The target is a thioredoxin-dependent peroxiredoxin from a Chitinophagaceae bacterium: MLEAGDKVPMFKGIDQNGNVFDYRDHKQKKIIIFFFPKSMTPTCTTQACNLRDNYKELHKRGFTLIGISPDGSELQQKFIKTYKLPYTLISDSDAKIMNRFGVWGEKQLYGRKYEGVHRTTFVIEGRKIMHVFKRPRNKMHSEEIMAVIDNRS

The starting design is an 88-residue helical minibinder: GKSEEFEELLEKMAKAKDNEDKKDILREFLDAQWMYMKKKYEKDPDGEDGKKYKSKVNFFEEQLDILEDVNNEDQIEEILKKIAKKMQ

Predicted starting complex, target first:
């Protein structure tokens, strides 16, 4: 898994509208990337809605918010519309982005092993990872992010 | 009896390193059970078992909400007892 101090790898993906997102166009920006397992589930909805409710405060601090999941763009678009999410979702159905960040790995469910995403959030400035949340607090995730952002200055 | 899914949950919980690990295991289990029951409900909401599926969906949502505020082993054990009863 990438850690604080690491450079963000170049990547691109498809957003919820079917448009290409290319990180090369954003590498000089302040970005929060949150990786989540599955749109529309209760846990991911709690996290996404907390981030939605505090989006303006994150944006005032100069940060763009991007969610990445293995979901297809249609499910991500449904998630955005249902919960009125104001930020970009990127479809990583082949796990290429998640593998480059080191958040994709082996899991076990119902006696079967499978691969999946570990819920992880990266705070990024100018292509450098400033902080990693390996266990986001879904009900207060934006608050813990802002605390880190505000304390680094 | 107990489902194979619940027996696997107990095995993972016994191997957990700490309470945060136990919460991660519970969260993954509850989200998976929610998704399974949600799919069953949506396939036939007015069917014979529709109320039963909806009741389980609501239960798993409630436990996921409680789990976010859990911070000790007694609270974790209470969630496990409720799951065991609901899945009988």
């Amino acid at each position: 898994m990438l850690e604080a101090g690491d450079k963000v790898p170049m990547f691109k993906g498809i957003d919820q509208n079917g448009n290409v997102f290319d990180y090369r166009d954003h590498k000089q920006k302040k970005i929060i990337i949150f990786f989540f397992p599955k749109s529309m589930t209760p846990t991911c909805t709690t996290q996404a809605c907390n981030l939605r409710d505090n989006y303006k405060e994150l944006h005032k601090r100069g940060f763009t918010l991007i969610g990445i999941s293995p979901d297809g763009s249609e499910l991500q678009q449904k998630f955005i519309k249902t919960y009125k999410l104001p930020y970009t979702l990127i479809s990583d159905s082949d796990a290429k982005i998640m593998n480059r960040f080191g958040v994709w790995g082996e899991k076990q469910l119902y006696g079967r092993k499978y691969e999946g995403v570990h819920r992880t959030t990266f705070v990024i400035e100018g292509r450098k990872i400033m902080h990693v949340f390996k266990r986001p607090r879904n009900k207060m995730h934006s608050e813990e992010i802002m605390a880190v952002i505000d304390n680094r200055s | 009896g107990k489902s194979e899914e619940f027996e696997e949950l107990l095995e993972k919980m016994a191997k957990a390193k700490d309470n945060e690990d136990k919460k991660d295991i519970l969260r993954e289990f509850l989200d998976a059970q929610w998704m399974y029951m949600k799919k069953k409900y949506e396939k036939d909401p007015d069917g014979e078992d529709g109320k039963k599926y909806k009741s389980k969906v609501n239960f798993f949502e409630e436990q996921l909400d409680i789990l976010e505020d859990v911070n000790n082993e007694d609270q974790i054990e209470e969630i496990l007892k409720k799951i065991a009863k609901k899945m009988q």

The site has three parts. The target's Lys107–Tyr114 stretch, with Tyr110 in its loop, meets binder helices 1 and 2. Its Met40–Thr43 patch and its basic Arg135–Lys139 loop both meet helices 2 and 3.

All structures and binding effects here are predicted, not measured. Each trial mutates the parent sequence, the best binder so far.

## Trial 1: Positions 5, 28 and 34

What does Glu5Lys/Glu28Asp/Trp34Tyr do? It is predicted to be deleterious. In the parent, Glu5 rests on target Tyr110, Glu28 pairs with target Lys107, and Trp34 covers target Met40, Thr41 and Pro42. The variant cannot be placed reliably, so the cause is unclear.

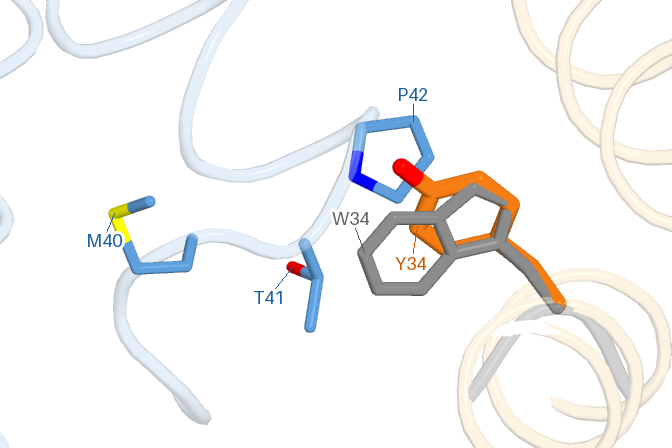
Trp34Tyr overlaid on the parent's pose, with the old side chain gray, the new one orange, and target Met40, Thr41 and Pro42 blue. Dashes in these pictures mark polar contacts in a single prediction; a bond that most other predictions lack is treated as absent in the text.

## Trial 2: Replacing two acids

How does Asp31Arg/Glu61Ala fare? It comes out behind in the prediction, without a dependable binding mode. The parent's Asp31 hydrogen-bonds to target Thr43, while Glu61 only grazes target Pro42. A long, positive arginine may fit poorly at 31, though neither mutation is tested alone.

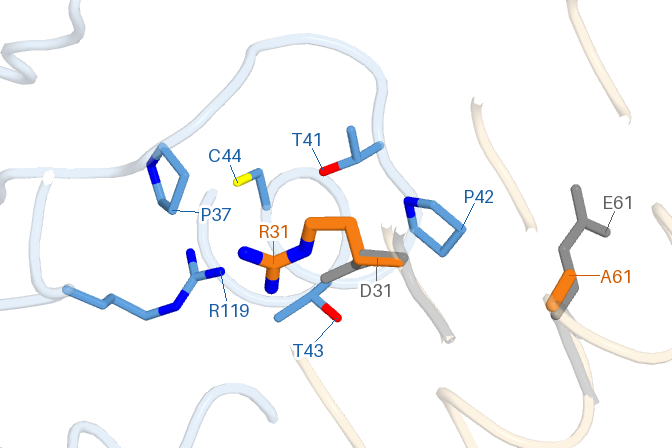
Asp31Arg/Glu61Ala overlaid on the parent's pose, near target Thr41, Pro42 and Thr43.

## Trial 3: Neighboring aromatics

Does Gln33Tyr/Trp34Phe help? It is predicted to be neutral, so the parent stays. Tyr33 trades a hydrogen bond to target Tyr110 for packing. The smaller Phe34 keeps target Pro42 but lets go of Met40 and Thr41, suggesting that tryptophan's full reach is dispensable.

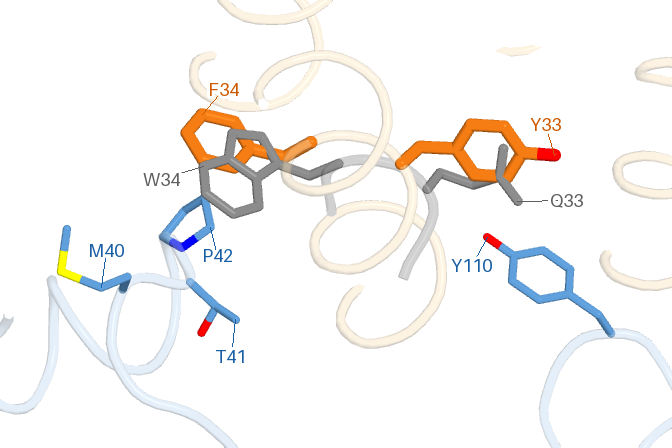
Gln33Tyr/Trp34Phe with target Met40, Thr41, Pro42 and Tyr110.

## Trial 4: A charge reversal in helix 1

What about Lys12Asp alone? It is expected to enhance affinity greatly, and the variant becomes the parent sequence. Lys12 lay against target Gln108 and hydrogen-bonded to its backbone. Asp12 still packs against and bonds to Gln108, and adds a bond to the backbone of target Gly111. Unlike lysine, a carboxylate can accept hydrogen bonds from backbone amides, which probably suits this loop.

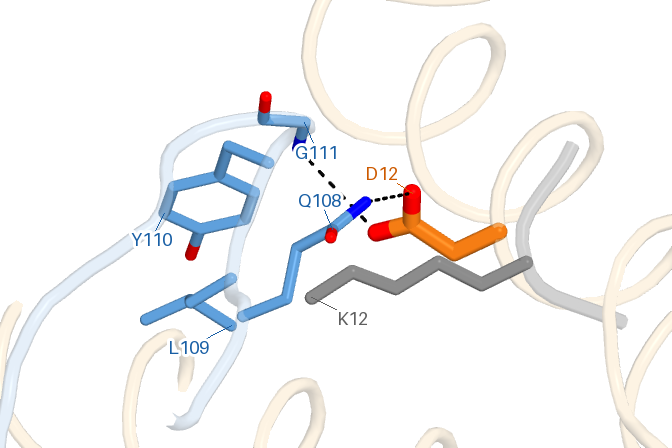
Lys12Asp beside target Gln108 through Gly111.

## Trial 5: Three aspartates

Is Asp12Ser/Asp21Thr/Asp24Glu an improvement? No, it is a far poorer predicted binder. Ser12 loses its hold on target Gln108 and Gly111. At target Arg135, Thr21 offers a hydrogen bond in place of a salt bridge, while Glu24 stays paired. Given trial 4, losing Asp12 is the likeliest cause.

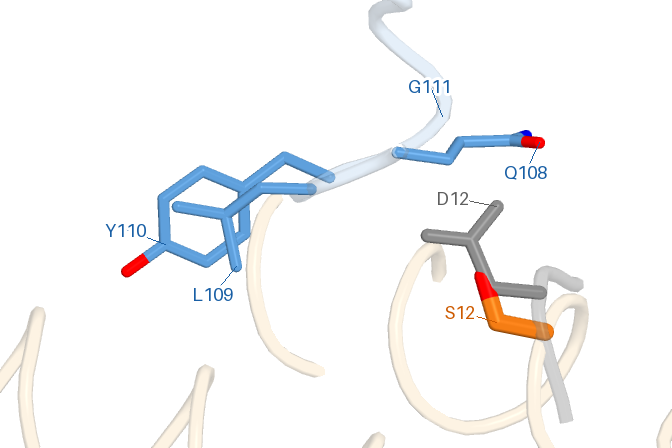
Asp12Ser with target Gln108 through Gly111.

## Trial 6: Like-for-like charges

What follows from Arg27Lys/Glu68Asp? The pair is expected to hurt. Lys27 gives up arginine's packing against target Thr43. Asp68 bonds to the backbone of target Lys139 but loses glutamate's contacts with Asn138. Both charges are preserved, so reach and shape seem to matter.

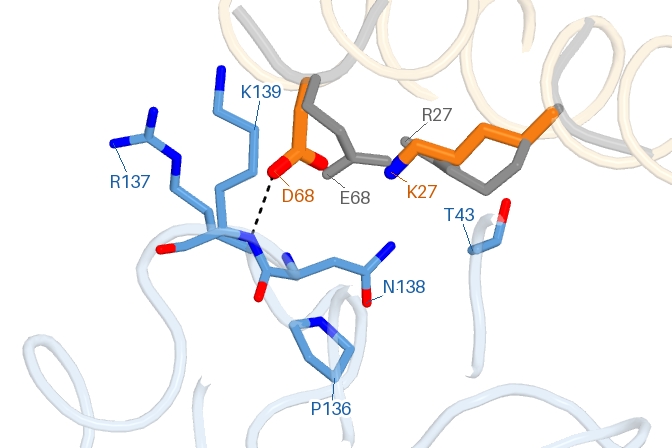
Arg27Lys/Glu68Asp with target Thr43, Asn138 and Lys139.

## Trial 7: Proline and glycine

Can the binder take Glu8Pro/Trp34Gly? The pair is predicted to be strongly deleterious, and no trustworthy complex emerges. The parent's Glu8 leans on target Tyr110, and Trp34 covers the target's Pro42 patch. Glycine removes that cover, and both new residues tend to destabilize helices, so either could be responsible.

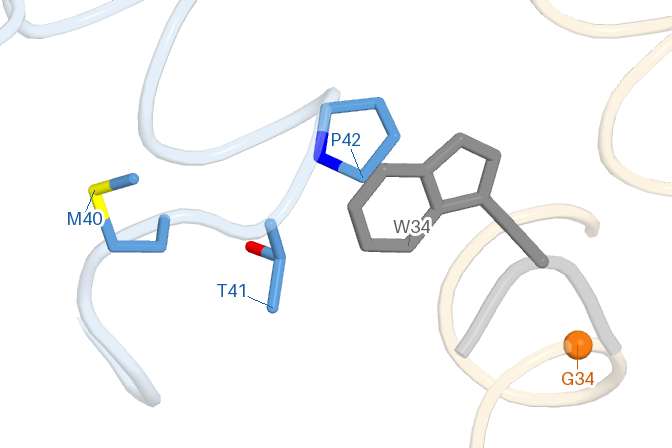
Trp34Gly with target Met40, Thr41 and Pro42.

## Trial 8: An amide and a longer acid

Does Glu5Gln/Asp65Glu matter? The prediction is about level, and the parent stays. Gln5 still lies against target Tyr110. Glu65 loses both the salt bridge and the backbone hydrogen bond to target Lys139, hinting that this pairing is optional.

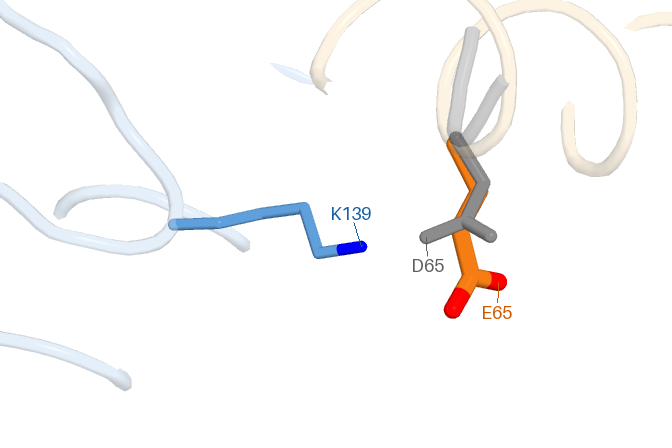
Asp65Glu beside target Lys139.

## Trial 9: Positions 33 and 68

Where does Gln33Lys/Glu68Thr land? It comes out far behind in the prediction. The parent's Gln33 and Glu68 hydrogen-bond to target Tyr110 and Asn138, respectively, but the variant's placement is too uncertain to compare. As in trial 6, a shorter residue 68 accompanies a setback, though Lys33 may contribute.

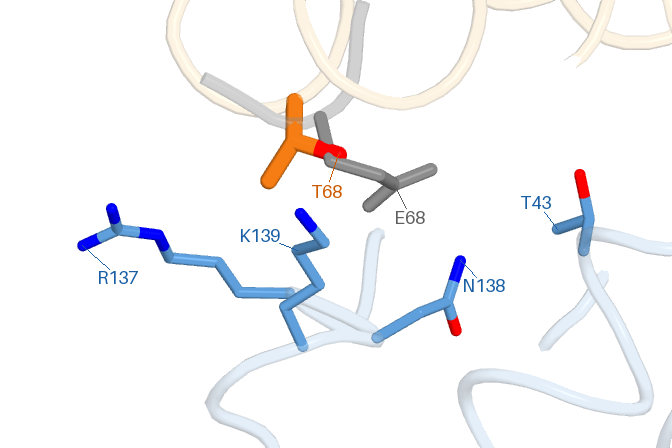
Glu68Thr with target Thr43, Arg137, Asn138 and Lys139.

## Trial 10: Two neutral replacements

What happens with Glu8Leu/Asp65Asn? The pair is predicted to be beneficial and is carried forward. Leu8 packs against target Tyr110 as glutamate did, plausibly giving the ring a more suitable nonpolar partner. Asn65 hydrogen-bonds to target Lys139 without the former salt bridge. Elsewhere, Asp12 gains a bond to the backbone of target Tyr110, while Asp21 loses its bridge to target Arg135.

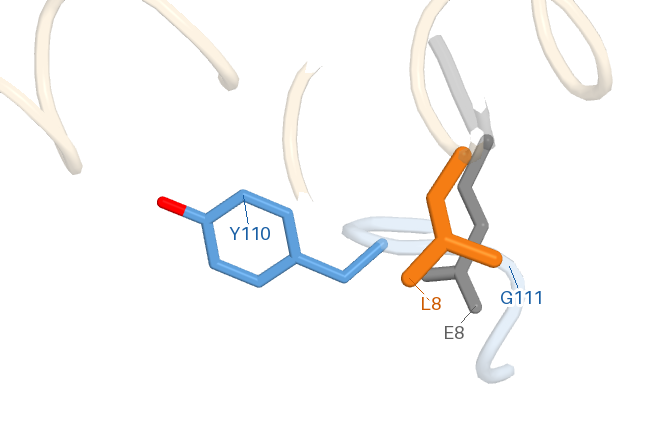
Glu8Leu beside target Tyr110 and Gly111.

## Trial 11: Charge and bulk

How about Glu5Lys/Ala32Trp? Little change in affinity is expected, and neither mutation is kept. Lys5 still rests on target Tyr110 despite the reversed charge. Ala32 touched target Leu109 and Tyr110, whereas Trp32 packs only against Leu109, so the bulk brings no evident gain.

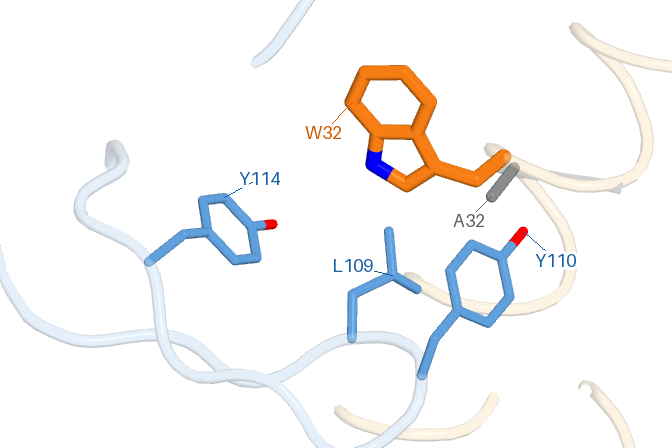
Ala32Trp with target Leu109, Tyr110 and Tyr114.

## Trial 12: Acids and amides

Does Glu11Gln/Glu28Asp/Gln33Glu shift the balance? It is predicted to be neutral, leaving the parent in place. Residue 11 stays off the interface. Asp28 retains the salt bridge to target Lys107 but sheds packing there and a hydrogen bond to target Tyr114. Glu33 keeps the bond to target Tyr110 and adds packing.

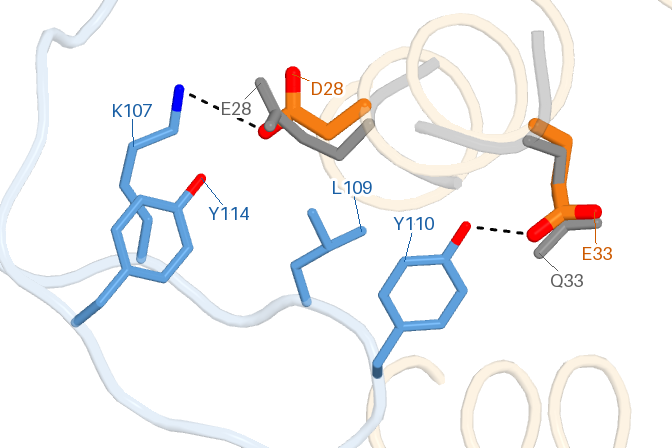
Glu28Asp/Gln33Glu with target Lys107, Tyr110 and Tyr114.

## Trial 13: Smaller residues in helix 2

What comes of Glu20Gly/Arg27Lys/Glu28Asp? This is a better predicted binder and becomes the parent sequence. Gly20 replaces packing against target Arg135 with a backbone hydrogen bond, and Asp21 regains its salt bridge there. Lys27 largely withdraws from target Thr43, against which the binder's Asp31 and Leu64 now pack. Asp28 still pairs with target Lys107, while Asp12 loses its bond to target Gln108.

A closer fit may explain the gain. Lys27 and Asp28 also appeared in losing variants, a reminder that a combined result cannot grade each mutation.

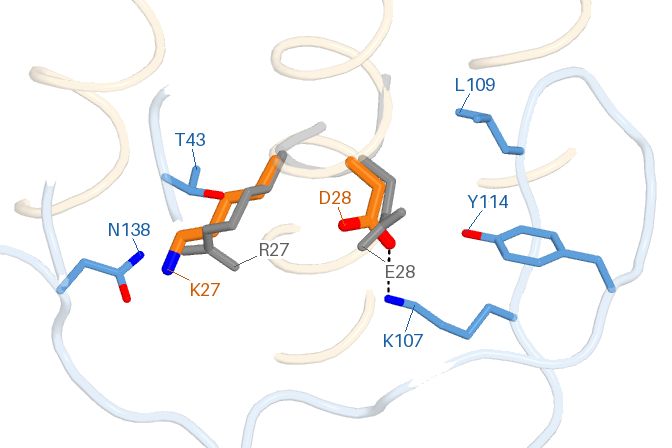
Arg27Lys/Glu28Asp with target Thr43, Lys107, Tyr114 and Asn138.

## Trial 14: Positions 33, 36 and 61

Is Gln33Glu/Tyr36Arg/Glu61Ala any different? It roughly ties in the prediction and is set aside. Glu33 again adds packing to its bond with target Tyr110, which Arg36 newly brushes. Residue 61 has no lasting contact either way, and Leu64 slips off target Thr43.

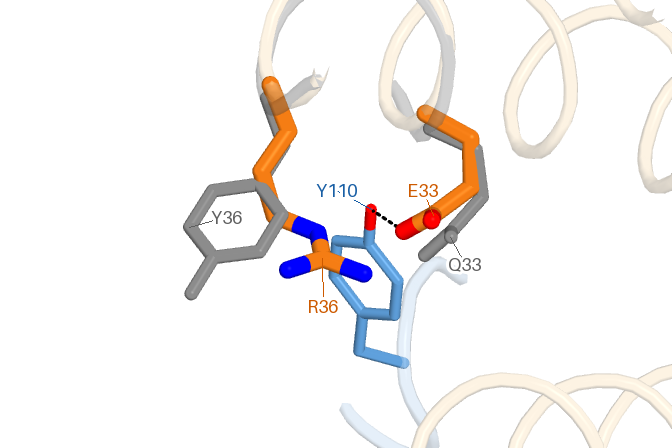
Gln33Glu/Tyr36Arg beside target Tyr110.

## Trial 15: An acid in helix 3

What does Ser55Asp do alone? It is expected neither to help nor to hurt, and is not kept. That fits its location, as neither side chain engages the target steadily.

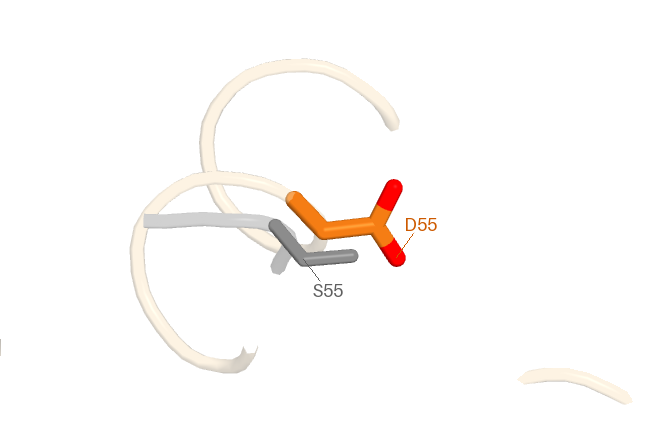
Ser55Asp, with no target residue close enough to draw.

## Trial 16: One mutation per helix

How does Leu8Pro/Phe29Met/Asn65Lys perform? It is expected to reduce affinity sharply. Pro8 still touches target Tyr110 but loses Gly111 and may distort helix 1. Met29 keeps phenylalanine's contact with target Tyr110 and adds Leu109. Lys65 loses the hydrogen bond to target Lys139, which may repel it. These effects cannot be separated.

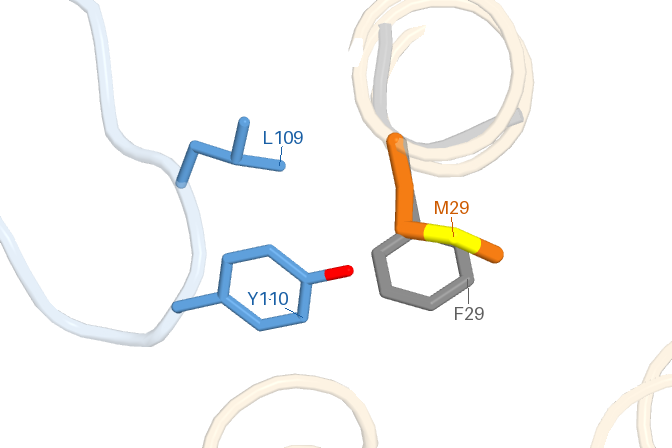
Phe29Met with target Leu109 and Tyr110.

## What this target wants

The best design, from trial 13, carries Glu8Leu/Lys12Asp/Glu20Gly/Arg27Lys/Glu28Asp/Asp65Asn. It is a far better predicted binder than the start, with a confidently modelled interface.

Its sequence is: GKSEEFELLLEDMAKAKDNGDKKDILKDFLDAQWMYMKKKYEKDPDGEDGKKYKSKVNFFEEQLNILEDVNNEDQIEEILKKIAKKMQ

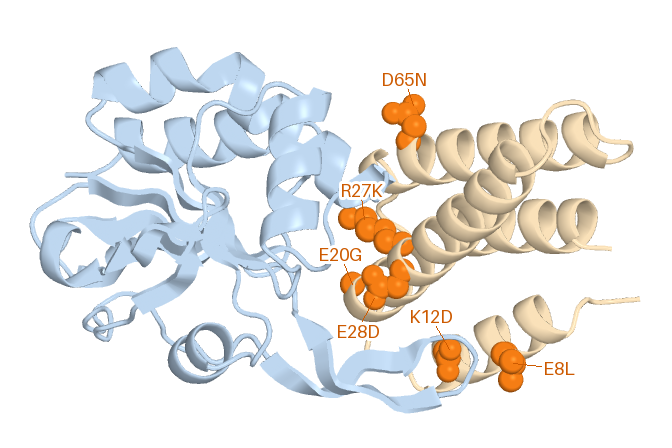
The final complex, with the target pale blue, the binder pale orange, and side chains that differ from the start as orange spheres.

At the target's Tyr110 loop, the predictions most clearly favor aspartate at binder position 12, accepting backbone hydrogen bonds. It is the only gain traced to a single mutation. The binder's nonpolar Leu8, Phe29 and Ala32 pack around that tyrosine, and glutamine or glutamate at 33 hydrogen-bonds to it.

For the target's basic residues, the favored design supplies acids: Asp21 and Asp24 for Arg135, Asp28 for Lys107, and Asp69 for Lys139. Glutamate at 68 reaches target Asn138, while neutral Gly20 and Asn65 add hydrogen bonds along the same loop. At the target's Thr41–Thr43 patch, the predictions favor Asp31 as a hydrogen-bond partner, an aromatic ring at 34, and nonpolar support from Met35 and Leu64.

Binder positions 5, 11 and 55 appear tolerant. On the evidence of combined mutations, the predictions disfavor proline at 8, serine at 12, arginine at 31, glycine at 34, lysine at 33 or 65, and a shorter side chain at 68.